Target, a DUF2789 domain-containing protein from Pseudomonadota: MQNHLRTLPELFAQLGLDETPEEFVRRHAPLAPDVALEEAPFWSDAQKAFLATELARDADWAILIDRLDARLRDAPDLPMH

Starting antibody Fv: VH: QVQLVQSGAEVKKPGSSVKVSCKASGGTRRSYVISWVRQAPGQGLEWMGWIIPRFGIKNYAQKFQGRVIITADESSNTAYMELNSLKSEDTAVYYCAKLERRKSRDEERSSGRALGIWGQGTMVTVSS VL: DIVLTQTPLSLPVSLGDQASISCRSSQSLLDSYGNSQLHWYLQKPGQSPKLLIYKVSDRESGVPDRFSGSGSGTDFTLKISRVEAEDLGVYFCSQVTSDIQFTFGAGTKLELK

Numbering runs sequentially along each chain. The site is largely helical, with acidic target residues such as Glu38, Glu39 and Asp66 flanking a stretch rich in alanine. At the start, the heavy-chain CDR-H1 loop meets the two glutamates, CDR-H2 covers the target's Lys48 to Thr53, and CDR-H3 and the light chain share the region from Leu55 to Arg67.

All structures here are predicted, and every effect on binding is a judgment from how the modelled interface scores, with nothing measured. Each step is made on the current lead, initially the starting design, and compared with it.

Problem: What does heavy-chain Arg30Tyr with light-chain Ser98Leu do?

Solution: The pair scores below the lead. Arg30 rests against target Ala36 and Glu38 and forms a salt bridge to the latter, while Ser98 only grazes target Arg57. Tyrosine cannot keep that bridge, but the variant has no reliable pose, so neither swap can be singled out.

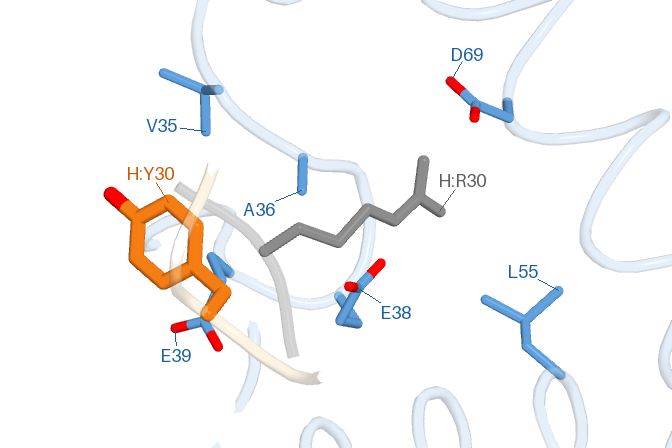
Heavy-chain Arg30Tyr overlaid on the earlier pose near target Ala36, Glu38 and Glu39, with the old side chain gray, the new one orange and target residues blue. Each close-up shows one of several predicted models, with close polar atoms joined by dashes; the text counts only contacts that most of the models share.

Problem: How does heavy-chain Ile57Leu/Ser110Asn fare?

Solution: It also scores below the lead. Ile57 lightly brushes target Ala49 and Thr53, and Ser110 brushes target Asp58. The swaps are chemically mild, yet the placement becomes uncertain, which such faint contacts do not explain.

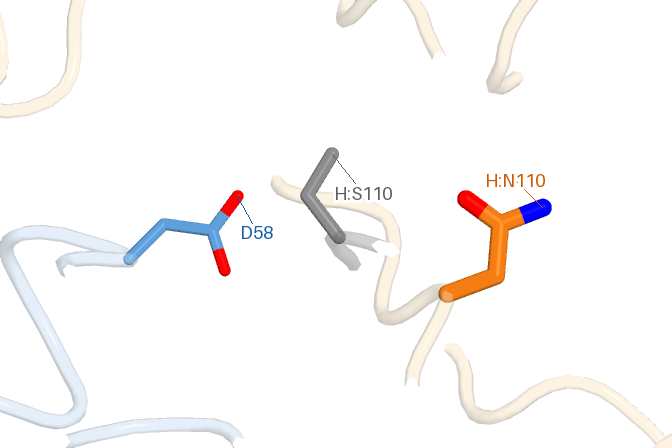
Heavy-chain Ser110Asn beside target Asp58.

Problem: What follows from heavy-chain Arg30Lys/Asp106Asn?

Solution: The score is about level, so the lead stays. Lys30 trades arginine's bridge to target Glu38 for packing and a backbone hydrogen bond with target Glu39. Heavy-chain Arg29 picks up the bridge, perhaps compensating, while heavy-chain Arg54 stops packing on Glu39. Position 106 makes no lasting contact either way.

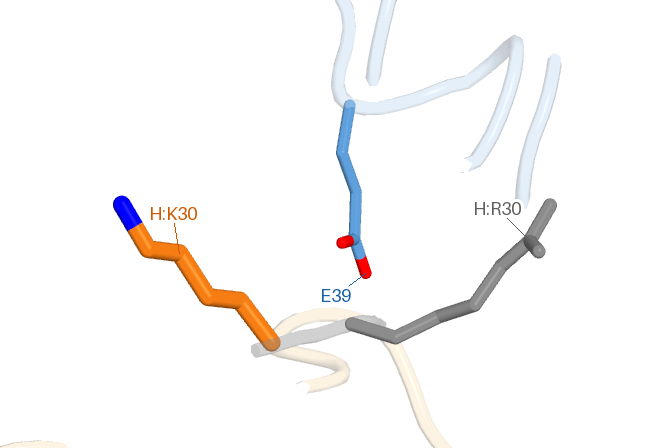
Heavy-chain Arg30Lys by target Glu39, with the old binder overlaid on the new pose.

Problem: What happens with heavy-chain Arg54Phe/Arg109Tyr?

Solution: This scores far below the lead. Arg54 packs and pairs with target Glu39, though it lies near the like-charged target Lys48, and Arg109 skims target Ile63. Two positive charges give way to aromatic rings facing an acidic protein, but with no dependable pose the cause stays open.

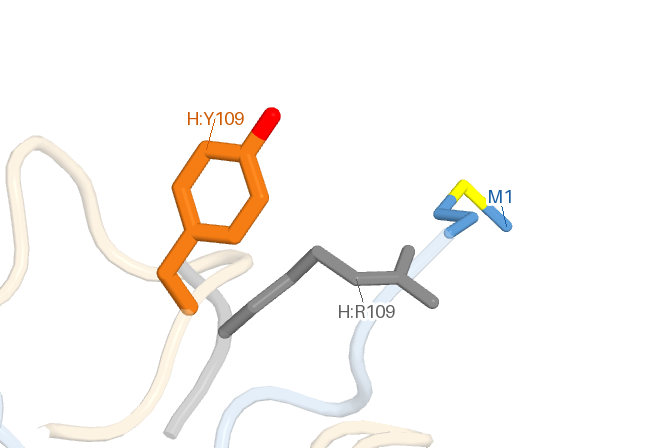
Heavy-chain Arg109Tyr with target Met1.

Problem: Where does heavy-chain Arg29Phe/Glu108Ser land?

Solution: Its score falls far below the lead's. Arg29 hardly reaches target Ala36, whereas Glu108 forms a salt bridge with target Arg67. Losing that charge pair may hurt, as may a bulky ring at 29. The model cannot place the variant firmly enough to say.

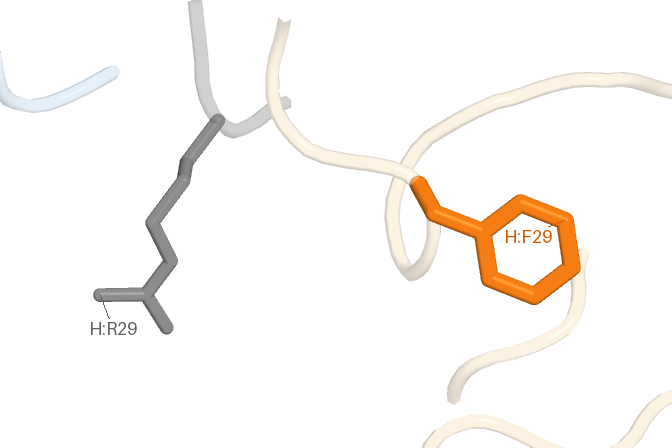
Heavy-chain Arg29Phe overlaid on the earlier pose, with no target residue close enough to draw.

Problem: What is the effect of heavy-chain Ser31Thr/Val33Ile?

Solution: The variant scores far below the lead. Ser31 sits against target Glu38, bonding to it through the backbone, and also hydrogen-bonds to target Glu39. Val33 just reaches target Ala56. Each swap adds only one carbon, so the loss of a settled pose may mean there is little spare room here.

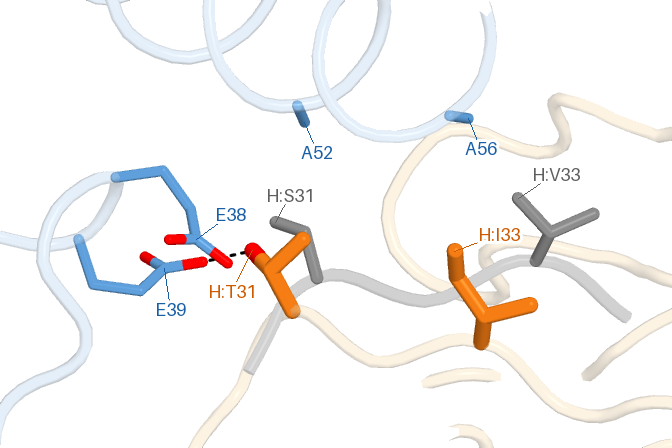
Heavy-chain Ser31Thr/Val33Ile among target Glu38, Glu39, Ala52 and Ala56.

Problem: How does heavy-chain Arg30Lys/Arg54Ile compare?

Solution: It roughly ties the lead and is not kept. Lys30 again shifts to target Glu39, with heavy-chain Arg29 bridging to target Glu38. Ile54 holds no steady contact, giving up both the Glu39 bridge and the repulsion from target Lys48. Heavy-chain Ser31 gains a hydrogen bond to Glu38, and light-chain Asp99 a bridge to target Arg57. Arg54 thus seems dispensable, at least alongside Lys30.

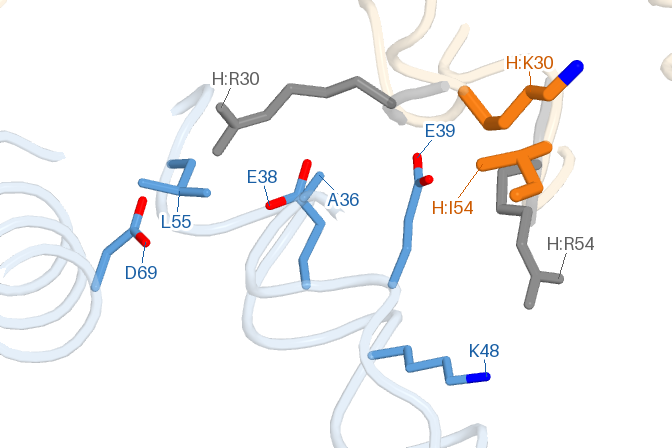
Heavy-chain Arg30Lys/Arg54Ile near target Glu38, Glu39 and Lys48.

Problem: What comes of light-chain Ser32Arg/Asp99Leu?

Solution: The lead holds, with the variant scoring below it. Ser32 lies at the fringe of target Gln2 and Asp60, and Asp99 at the fringe of target Arg57. Leucine removes a charge that could pair with that arginine, a possible cost that the uncertain pose cannot confirm.

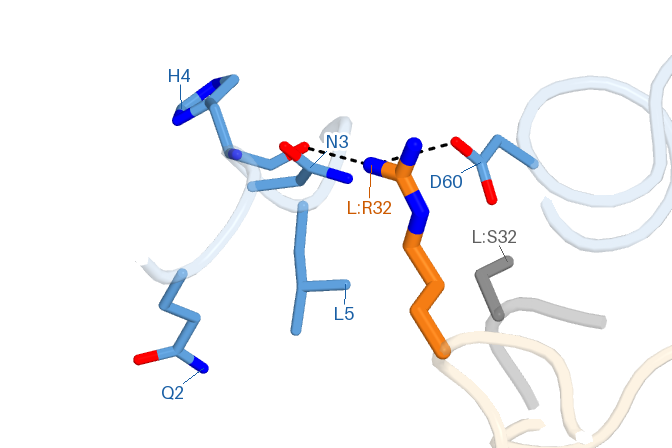
Light-chain Ser32Arg near target Gln2, Leu5 and Asp60.

Problem: How does heavy-chain Arg54His do with light-chain Tyr33Phe/Ser98Gln?

Solution: Together they score below the lead. Arg54 bridges to target Glu39, Tyr33 leans on target Ile63, and Ser98 is a marginal neighbour of target Arg57. Histidine is mostly uncharged, phenylalanine lacks the hydroxyl, and glutamine adds length. No trustworthy pose emerges to separate these effects.

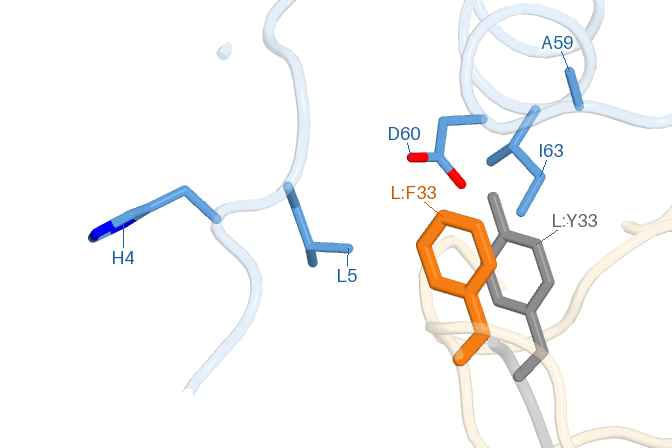
Light-chain Tyr33Phe near target Leu5, Asp60 and Ile63.

Problem: What about heavy-chain Arg30Tyr/Lys103Tyr?

Solution: Again the score is below the lead's. Arg30's bridge to target Glu38 cannot survive, and Lys103, loosely adjoining target Asp66 and Asp69, loses a charge suited to those acids. The pose is unresolved. Tyr30 has now appeared in two losing variants, though never alone.

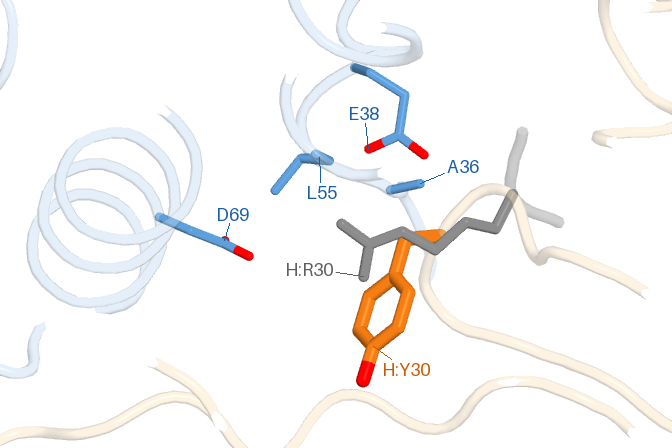
Heavy-chain Arg30Tyr near target Ala36 and Glu38.

Problem: What does heavy-chain Arg29Ser/Glu107Leu bring?

Solution: It scores far above the lead and replaces it. Glu107 only skirted target Ile63 and Arg67, but Leu107 packs against target Asp66 and Arg67 and makes a backbone hydrogen bond with the latter. Leucine can lie along the carbon stems of charged residues, and it removes an acid from beside Asp66.

Ser29 sits lightly by target Glu38 and Glu39, where arginine had grazed Ala36. Heavy-chain Arg30 leaves Ala36 and its Glu38 bridge to pack on Glu39, and heavy-chain Arg101 loses its bond to the backbone of target Leu55. The leucine packing is a plausible source of the gain, but either swap could contribute.

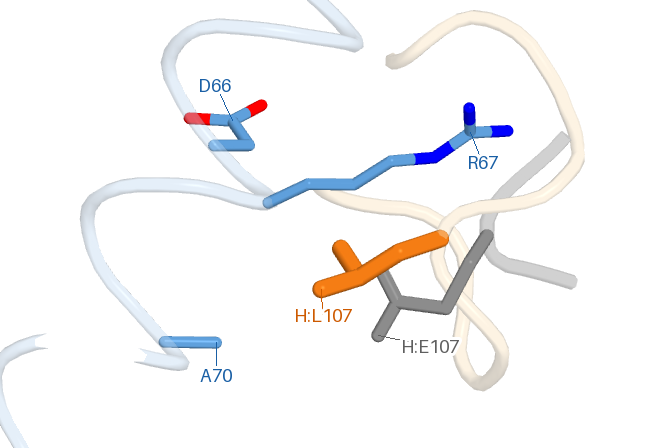
Heavy-chain Glu107Leu beside target Asp66, Arg67 and Ala70.

Problem: How does heavy-chain Arg30Tyr/Ser110Pro/Ser111Ala perform?

Solution: The trio scores above the lead and is carried forward. Tyr30 keeps arginine's packing and backbone bond with target Glu39, and adds hydrogen bonds to that residue's backbone and to target Lys48. Pro110 packs on target Ile63, which serine only brushed, and may stiffen the loop. Ala111 just reaches target Asp66, where serine had no stable contact.

Heavy-chain Ser29 now hydrogen-bonds to Glu39, heavy-chain Ser31 packs on it, and heavy-chain Arg101 regains its Leu55 bond, while light-chain Ser32 loses a bond to target Asp60. Tyrosine may fit now because Arg30 had already given up its Glu38 bridge, although its companion swaps differ too.

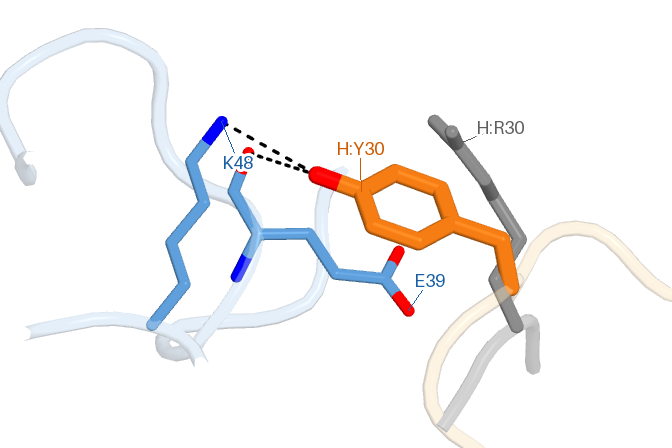
Heavy-chain Arg30Tyr with target Glu39 and Lys48.

Problem: What results from heavy-chain Ser29Asp/Tyr30Asn?

Solution: This pair scores below the current lead. Asp29 loses serine's hydrogen bond to target Glu39 and puts a negative charge near target Glu38. Asn30 still packs on Glu39 but makes none of tyrosine's hydrogen bonds, and heavy-chain Ser31 stops packing there. Repulsion and lost bonding probably both count.

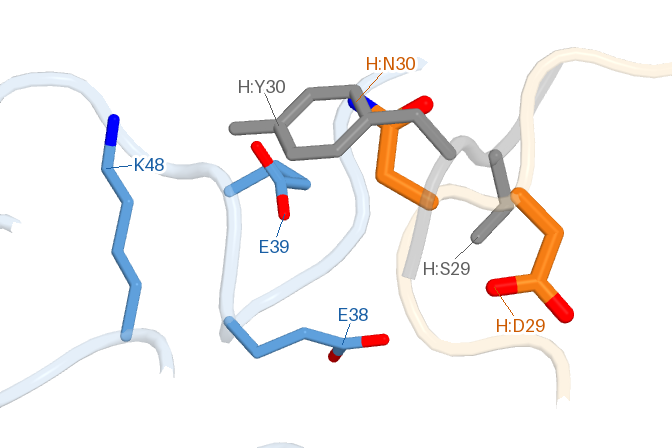
Heavy-chain Ser29Asp/Tyr30Asn near target Glu38, Glu39 and Lys48.

Problem: How does heavy-chain Ala111Thr with light-chain Ser98Lys turn out?

Solution: The result is a score far below the lead. Thr111, like alanine, scarcely meets target Asp66. Lys98 exchanges serine's packing on target Asp58 for a salt bridge to target Asp60. Heavy-chain Lys103 gains a bridge to Asp66, heavy-chain Arg113 bonds to the target's Arg57 backbone, and light-chain Asp31 escapes repulsion from Asp58.

Against this, heavy-chain Ser31 and Arg113 lose packing on target Glu39 and Ala56, respectively. The contacts do not readily explain so large a drop, and show that extra salt bridges need not improve a design.

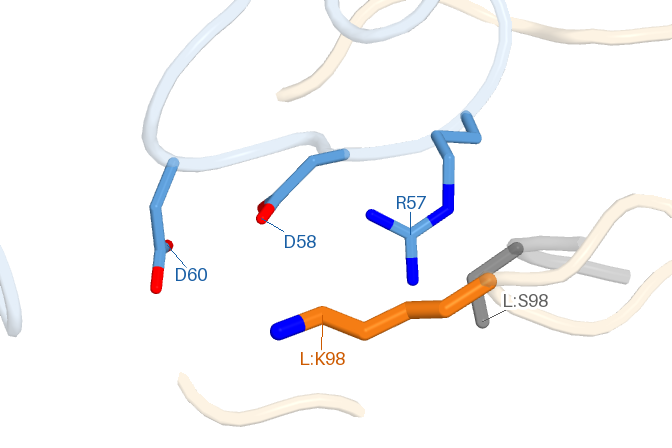
Light-chain Ser98Lys near target Arg57, Asp58 and Asp60.

Problem: What changes with light-chain Ser32Lys/Thr97Asp?

Solution: It scores above the lead and takes its place. Ser32 only grazed target Gln2, while Lys32 lays its stem on target Leu5 and pairs its charge with target Asp60. Position 97 has no steady contact before or after. Light-chain Asp99 gains a bridge to target Arg57 and heavy-chain Ile52 packs on target Thr53, as light-chain Ser98 lets go of Asp58.

Lysine looks the likelier contributor, but Asp97 could act indirectly. The earlier Ser32Arg came with the loss of Asp99, so it does not rule out a positive charge here.

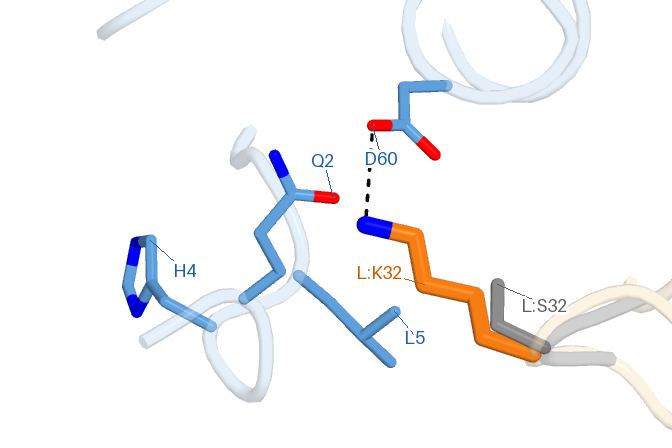
Light-chain Ser32Lys beside target Leu5 and Asp60.

Problem: What is the outcome of heavy-chain Ser29Val/Leu99Met with light-chain Tyr33Phe?

Solution: The combination scores far below the lead. Val29 cannot make serine's hydrogen bond to target Glu39, and neighbouring Tyr30 loses its packing and bonds with that glutamate. Met99 rests on target Ala56 as leucine did. Phe33 keeps target Ile63 but loses packing on target Leu5 and the hydrogen bond to target Asp60. Removing hydroxyls beside two acids is the likeliest explanation.

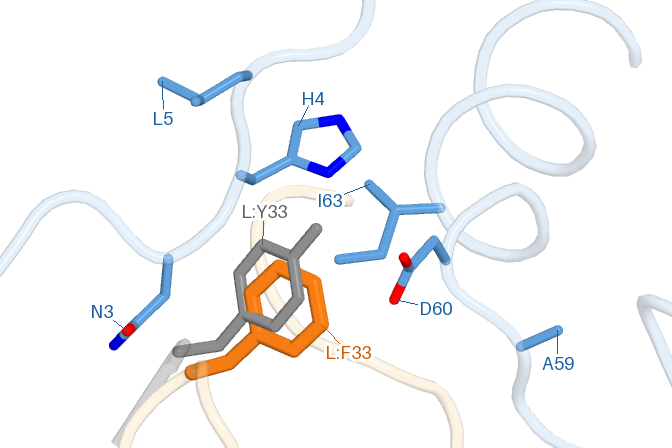
Light-chain Tyr33Phe among target Leu5, Asp60 and Ile63.

The best design carries heavy-chain Arg29Ser/Arg30Tyr/Glu107Leu/Ser110Pro/Ser111Ala and light-chain Ser32Lys/Thr97Asp. It scores far above the start, and its interface is predicted with confidence.

Final sequence: VH: QVQLVQSGAEVKKPGSSVKVSCKASGGTSYSYVISWVRQAPGQGLEWMGWIIPRFGIKNYAQKFQGRVIITADESSNTAYMELNSLKSEDTAVYYCAKLERRKSRDLERPAGRALGIWGQGTMVTVSS VL: DIVLTQTPLSLPVSLGDQASISCRSSQSLLDKYGNSQLHWYLQKPGQSPKLLIYKVSDRESGVPDRFSGSGSGTDFTLKISRVEAEDLGVYFCSQVDSDIQFTFGAGTKLELK

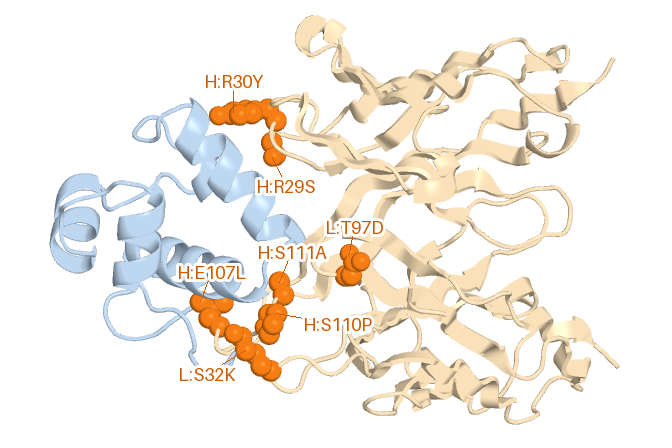
The final complex, with the target pale blue, the binder pale orange and side chains that differ from the start as orange spheres.

The predictions favor hydroxyl side chains around target Glu39: small serines at heavy-chain 29 and 31, and a tyrosine at 30 that also reaches target Lys48. They favor nonpolar packing along the helices, with heavy-chain Ile52 and Phe55 over the target's Lys48 to Thr53, Leu99 on Ala56, Leu107 on Asp66 and Arg67, and Pro110 on Ala59 and Ile63. Light-chain Ile100 adds packing on target Ala56 and Arg57.

Matched charges surround this packing in the model. Heavy-chain Arg54, Arg101, Lys103 and Glu108 pair with target Asp45, Asp66, Asp69 and Arg67, respectively, and light-chain Asp99 with target Arg57. Light-chain Lys32 and Tyr33 each combine a polar link to target Asp60 with packing on target Leu5.

The predictions lean against an acidic or hydrophobic residue at heavy-chain 29, added bulk at heavy-chain 31 and 33 or light-chain 98, and losing the hydroxyl of light-chain Tyr33. Since swaps always came in groups, these cautions are inferences about individual positions, and a swap that accompanies a loss in one background may still suit another.